# Substitutions in a helical minibinder against RsfS

The target was the ribosomal silencing factor RsfS from Bacillota: MLTPREIADTAVKTLDAKQAKDIKLLHTTDLTVLADYFIICTATSSTHVKTLTDEVDKALSELGEPPLRREGYRGGGWILLDFGCVIVHIFQQDMREFYNLEHLWSDAEEISLSALPGPTA

The starting design was a minibinder of 68 residues: MREGARRTLERALAELEELAEATLGDEELFFEVFDFFRLVLEPYFAISREAEEAYERIYRRSLRRLRQ

Predicted complex (target, then binder):
């Protein structure tokens, strides 16, 4: 059983390991109903969107935290993984710029990824 | 609902309205925008009928404009 932060950290590390671009981690506890963290990243193709989604799903499922929902469009421009306390958005660049979710969450604290990339020894 | 959550909801609804207008020339993307925001806003709908009603009002108004 993982804490929300541990779920978010695992998702970020998996995305990074699979070459997601421009990963942002937002602390949203007081800004949403349920989620403590939002993660936004960019994939380079619709195939890459699917790969990133599958790898995050697999990593968290193997740790006992499968997503509650996995939603997206057939065209592969974006996918949402919903872990309840953590929401992961995976976009191709054009759709990321179009929706501009960072602006939507402008009140959120952005967590530095240099503090995340793995457990420090 | 906390004030930060209310501000975020209001910002999301304003953006939805803006993107709905921007996509009036692209019916497929228009509907994708509404599906996207329904997913993003679903947690707010669970605790606020007013939020869901606002989403539905935007949808109906925008759909009328799309069909014109």
């Amino acid at each position: 059983m993982l804490t929300p932060r541990e779920i978010a950290d695992t998702a970020v590390k998996t995305l990074d390991a699979k070459q997601a671009k421009d990963i942002k981690l937002l602390h949203t506890t007081d800004l949403t109903v349920l989620a403590d963290y939002f993660i936004i990243c960019t994939a380079t193709s619709s195939t890459h969107v699917k790969t990133l989604t599958d790898e995050v799903d697999k990593a968290l499922s193997e740790l006992g935290e499968p997503p509650l929902r996995r939603e997206g469009y057939r065209g592969g421009g974006w996918i949402l993984l919903d872990f309840g306390c953590v929401i992961v958005h995976i976009f191709q660049q054009d759709m990321r710029e179009f929706y501009n979710l960072e602006h939507l969450w402008s009140d959120a604290e952005e967590i530095s990824l240099s503090a995340l990339p793995g457990p420090t020894a | 609902m906390r004030e930060g959550a209310r501000r975020t909801l209001e910002r999301a609804l304003a953006e939805l309205e803006e993107l709905a207008e921007a996509t009036l020339g692209d019916e497929e993307l228009f509907f994708e925008v509404f599906d996207f925001f329904r997913l993003v806003l679903e947690p707010y709908f669970a605790i606020s009928r007013e939020a869901e009603e606002a989403y539905e009002r935007i949808y109906r108004r925008s759909l009328r404009r799309l069909r014109q």

The site on RsfS comprised a helical patch (Phe98, Tyr99, Leu101, Leu104), a strand surface (Arg69, Glu71, Trp78, His89, Phe91) and loops bearing Asp30 to Val33, Tyr73 and Trp105 to Asp107. The binder met it with its first two helices.

All structures and binding effects described here were computed, and none was measured in an experiment. Each round applied substitutions to the best binder so far, called the incumbent.

## 1. Leu19Val

Leu19Val made the modelled interaction weaker. In helix 1, leucine had rested against target Phe98 and Tyr99. The shorter valine reached only Phe98, and binder Thr23 lost its contact with that ring, suggesting that this aromatic patch needed leucine's reach.

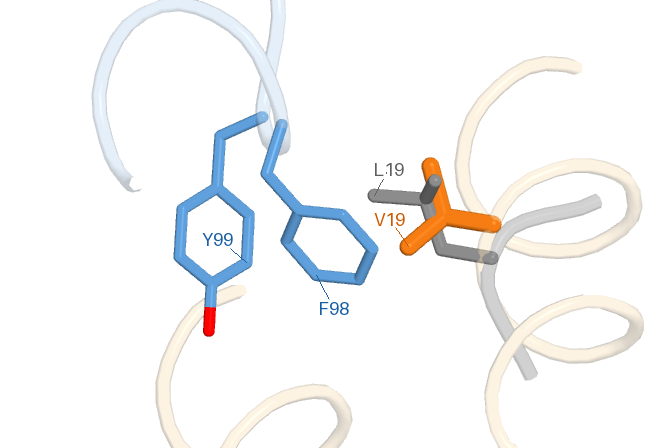
Leu19Val beside target Phe98 and Tyr99, with the old side chain gray, the new one orange and target residues blue. The close-ups each come from a single predicted structure, whose polar contacts are dashed; the discussion ignores those that don't recur across predictions.

## 2. Val33Tyr

Val33Tyr scored far below the incumbent. This helix 2 position still touched target Phe98 and Tyr99, but binder Leu19 lost both and binder Phe37 lost Tyr99. The large ring probably crowded out its neighbours, and a new hydrogen bond from binder Glu15 to target His103 did not compensate.

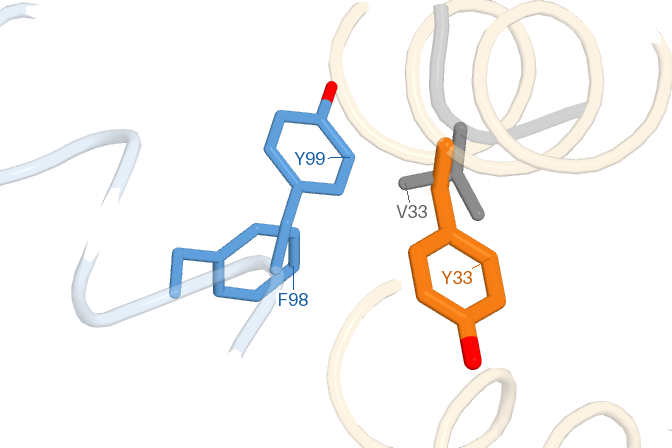
Val33Tyr with target Phe98 and Tyr99.

## 3. Glu42Pro

Glu42Pro was predicted to be deleterious. A salt bridge from helix 2 to target Arg69 gave way to a glancing contact with target Leu34. Binder Pro43 left target Val33, and binder Phe36 exchanged target His89 for Tyr73. Besides removing a charge, a second consecutive proline may have distorted the helix.

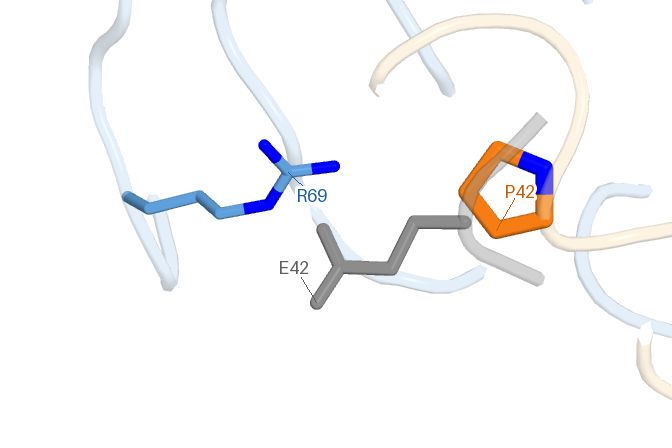
Glu42Pro with target Arg69.

## 4. Phe37Val

Predicted affinity was lower with Phe37Val. Phenylalanine had extended from helix 2 to target Tyr99, whereas valine made no lasting contact. Binder Thr23 and Leu29 also came away from target Phe98, so the ring may have supported the surrounding packing.

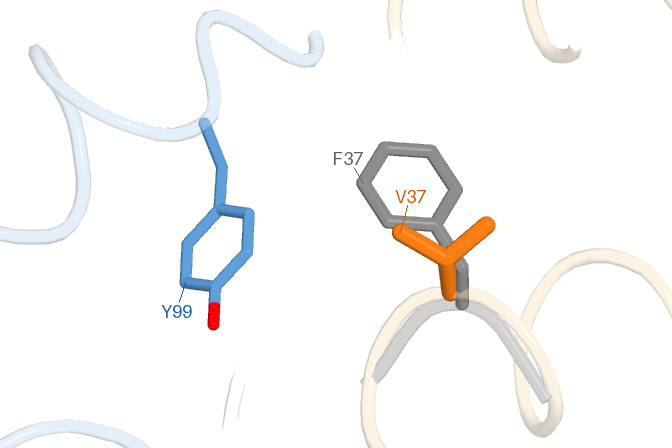
Phe37Val with target Tyr99.

## 5. Glu32Arg

Glu32Arg was inferior by the score. The new helix 2 residue stayed against target Tyr73 and added a backbone hydrogen bond to it, while binder Phe36 lost target His89. These small shifts do not clearly explain the cost of reversing the charge.

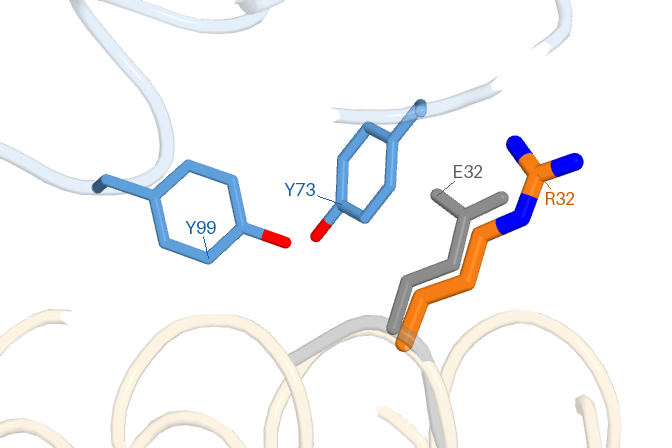
Glu32Arg with target Tyr73 and Tyr99.

## 6. Gly4Phe/Ala5Val

With Gly4Phe/Ala5Val, the modelled interaction became far weaker. At the start of helix 1, Gly4 had grazed target Asp30 and Leu31, and Ala5 had sat against Leu31. The variant could not be placed reliably on the target. Added bulk may have prevented a close approach to this loop, though neither substitution can be blamed alone.

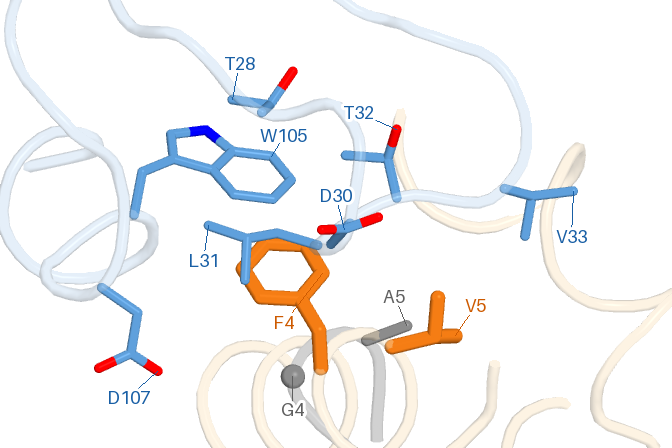
Gly4Phe/Ala5Val laid onto the earlier design's pose, near target Asp30, Leu31, Thr32 and Trp105.

## 7. Leu39Phe

Leu39Phe was predicted to be neutral and was not kept. In helix 2, leucine had contacted target Glu71 and Trp78. Phenylalanine instead met target Arg69, Leu80, Asp82 and Ile87, while binder Thr8 lost target Leu104. One set of contacts apparently replaced another of similar value.

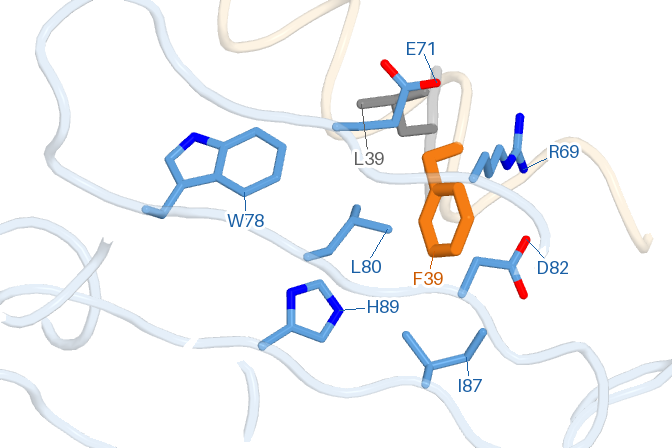
Leu39Phe among target Arg69, Glu71, Trp78, Leu80, Asp82 and Ile87.

## 8. Leu29Ala/Ile47Gly

Leu29Ala/Ile47Gly scored below the incumbent. At opposite ends of helix 2, Leu29 had covered target Phe98 and Ile47 target Val33, and neither replacement held a contact. Binder Thr23 and Pro43 also lost those respective partners, although binder Tyr44 gained target Thr32. Lost hydrophobic packing is a plausible cause, but the two effects were not separated.

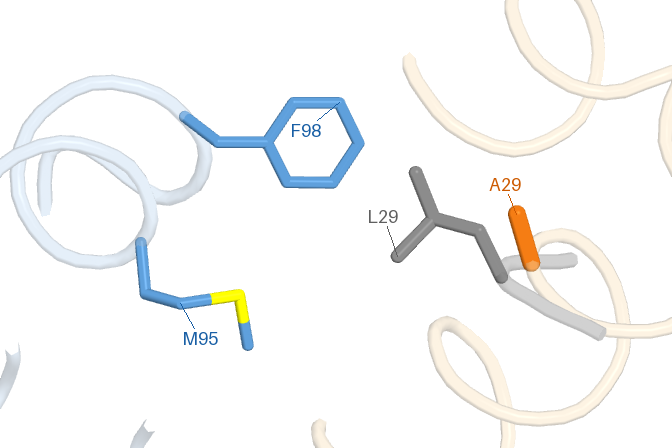
Leu29Ala with target Met95 and Phe98.

## 9. Leu29Trp

Leu29Trp left predicted affinity about the same, so the starting design remained the incumbent. Tryptophan preserved the contact with target Phe98 and also reached target Met95. There seemed to be room here for a large ring, but touching more surface brought no evident reward.

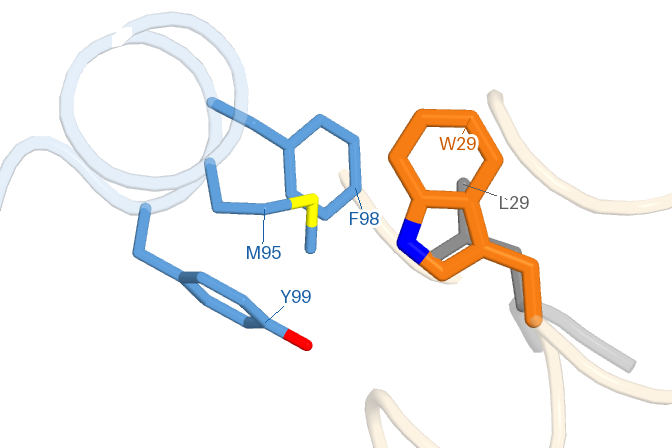
Leu29Trp with target Met95, Phe98 and Tyr99.

## 10. Leu39Ala

Leu39Ala made the modelled interaction stronger and gave a new incumbent. Alanine retained target Glu71 and Trp78 and added a backbone hydrogen bond to target Arg69. Binder Thr8 gained a hydrogen bond to the backbone of target Leu31, and binder Ala5 shifted from target Leu31 to Thr32. Binder Arg11 and Thr23 lost target His103 and Phe98, respectively.

The small side chain may have let the helix settle closer to the strands. Phenylalanine had been tolerated here with different partners, so size alone did not predict the outcome.

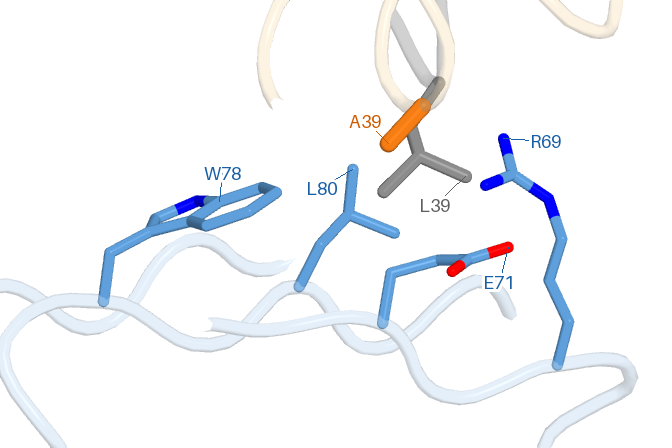
Leu39Ala with target Arg69, Glu71, Trp78 and Leu80.

## 11. Arg7Phe/Glu42Leu

Arg7Phe/Glu42Leu scored below the new incumbent. In helix 1, Arg7 had formed a salt bridge with target Asp107, which phenylalanine merely brushed. Binder Glu42 had by now lain against target Arg69, near the like charge of target Glu71. Leucine kept that packing without the repulsion.

Binder Ala5 and Tyr44 lost hydrogen bonds to the target backbone at Asp30 and Leu31, while binder Pro43 gained target Leu34. The polar losses may have outweighed any relief at position 42.

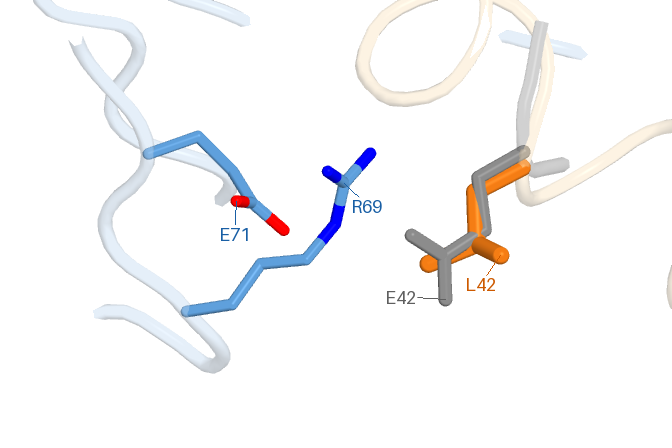
Glu42Leu with target Arg69 and Glu71.

## 12. Glu15Lys/Glu42Arg

Predicted affinity was higher with Glu15Lys/Glu42Arg, and both were carried forward alongside Leu39Ala. Binder Arg42 turned the repulsion with target Glu71 into a salt bridge, though it lay against the similarly charged target Arg69. In helix 1, Glu15 had hardly reached target Tyr99, whereas lysine leaned on target Leu104.

Binder Phe37 also gained target Leu104 as binder Ala12 lost it, and binder Arg2 and Ala5 picked up target Asp30 and Leu31. Charge pairing and new packing could both have helped, since neither substitution was tested alone.

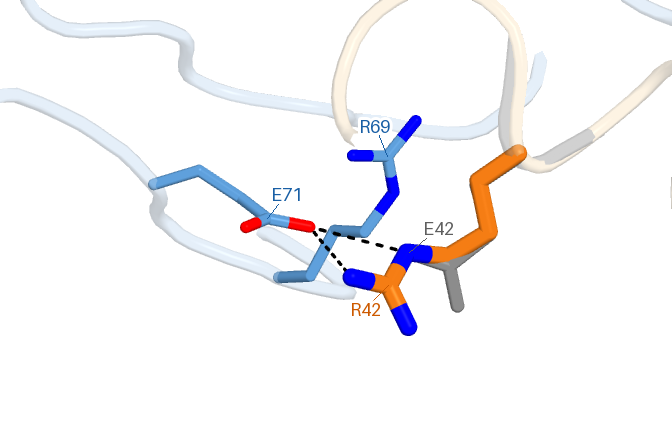
Glu42Arg with target Arg69 and Glu71.

## 13. Val40Phe

Val40Phe was predicted to be deleterious. From helix 2, valine had touched target Trp105, and phenylalanine added target Phe38, Leu101 and Leu104. Binder Arg11 switched its hydrogen bond from the target's Leu104 backbone to Ser106, and binder Glu32 gained one to target Trp78. However, binder Arg2 and Ala5 lost their packing against target Asp30 and Leu31, suggesting that the ring displaced helix 1.

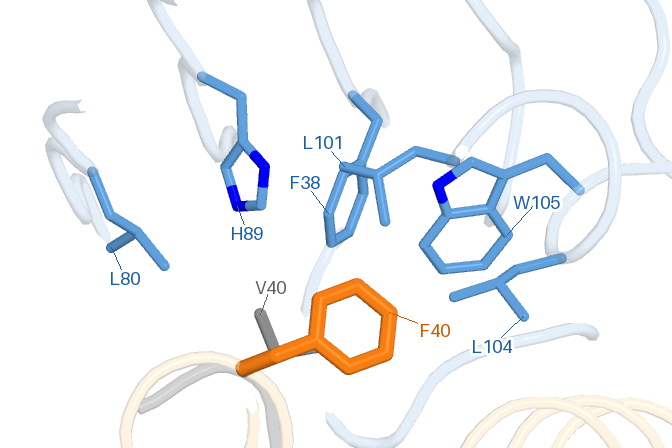
Val40Phe among target Phe38, Leu101, Leu104 and Trp105.

## 14. Glu32Val

The modelled interaction weakened with Glu32Val. Valine still touched target Tyr73 but lacked the backbone hydrogen bond that glutamate made in this incumbent. Arginine had formed such a bond and also scored lower, so glutamate's charge or shape may have mattered too.

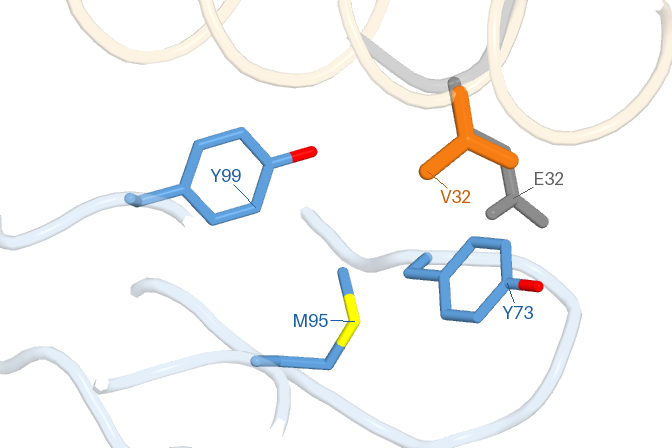
Glu32Val with target Tyr73, Met95 and Tyr99.

## 15. Thr8Val/Ile47Val

Thr8Val/Ile47Val scored level with the incumbent and was not adopted. In helix 1, Val8 kept target Trp105 but had no hydroxyl to bond with the backbone of target Leu31. Binder Val47 still covered target Val33. Binder Arg2 gained a hydrogen bond to the backbone of target Thr29, binder Ala5 lost its bond to target Asp30, and binder Lys15 and Phe37 left target Leu104. The retained packing apparently sufficed.

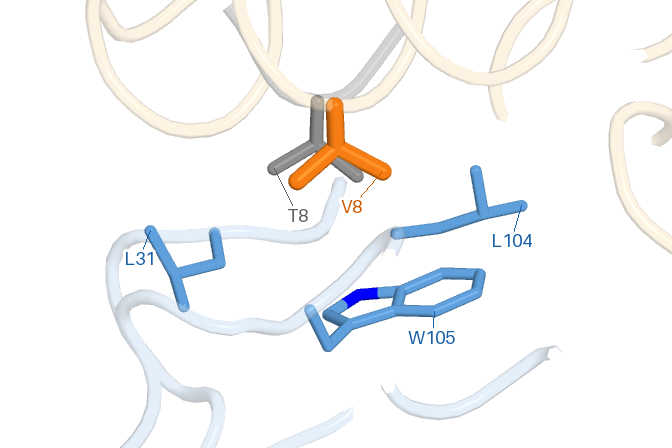
Thr8Val with target Leu31, Leu104 and Trp105.

## 16. Thr8Val/Ala22Glu

Thr8Val/Ala22Glu was predicted to be neutral, leaving the incumbent in place. Binder Val8 again kept target Trp105 without the hydrogen bond, and binder Phe37 lost target Leu104. Position 22, in helix 1, had no persistent target partner as either residue.

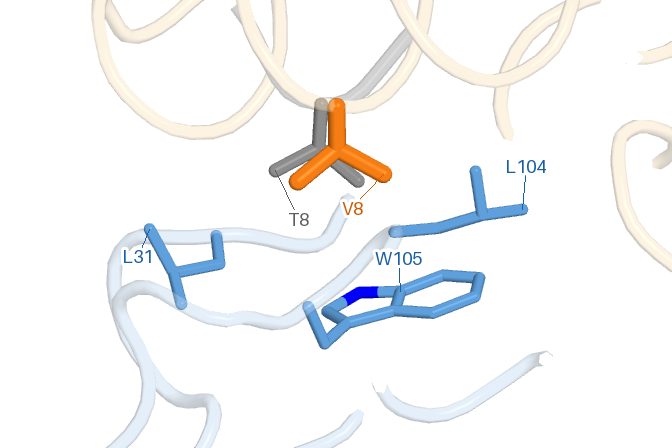
Thr8Val beside target Leu31, Leu104 and Trp105.

## 17. Thr8Val/Arg61Glu

Predicted affinity was essentially unchanged by Thr8Val/Arg61Glu, and the incumbent stayed. Position 61, in helix 3, held no target contact with either charge. Binder Val8 behaved as before, and binder Lys15 and Phe37 lost target Leu104. Together, the Thr8Val pairs suggested that threonine's hydrogen bond was dispensable.

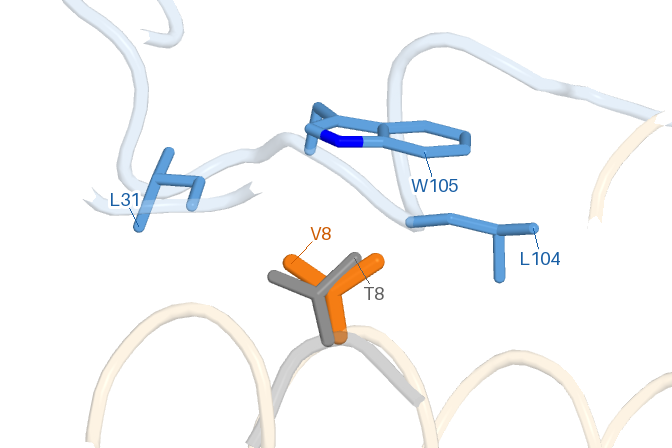
Thr8Val near target Leu31, Leu104 and Trp105.

## The final design and what RsfS wants

The best design, Glu15Lys/Leu39Ala/Glu42Arg, scored far above the start and had a confidently predicted interface: MREGARRTLERALAKLEELAEATLGDEELFFEVFDFFRAVLRPYFAISREAEEAYERIYRRSLRRLRQ

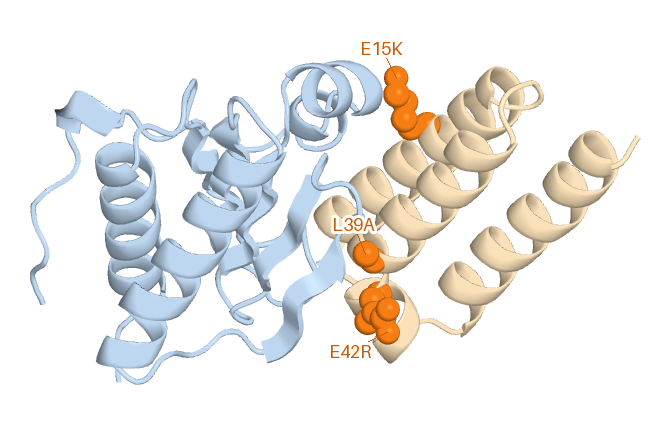
The final complex, with the target pale blue, the binder pale orange and the Glu15Lys/Leu39Ala/Glu42Arg side chains as orange spheres.

The predictions favor a closely fitted hydrophobic centre. Binder Leu19, Val33 and Phe37 covered the target's Phe98 and Tyr99 patch, with leucine or tryptophan acceptable at 29. Binder Phe36 spanned target Trp78, Phe91, Tyr99 and Leu101, although it was never varied. Alanine suited binder position 39 against the strands, and valine suited 40 against target Trp105.

Around that centre, they favor binder Glu32 beside target Tyr73, and the combination of binder Lys15 and Arg42 facing target Leu104 and Glu71. Paired substitutions give more tentative support for small residues at binder positions 4 and 5, arginine at 7 opposite target Asp107, and isoleucine or valine at 47 against target Val33.

The changes to avoid, according to the predictions, are shortening binder residues 19 or 37, placing aromatic rings at 33 or 40, enlarging 4 and 5 together, and putting proline at 42.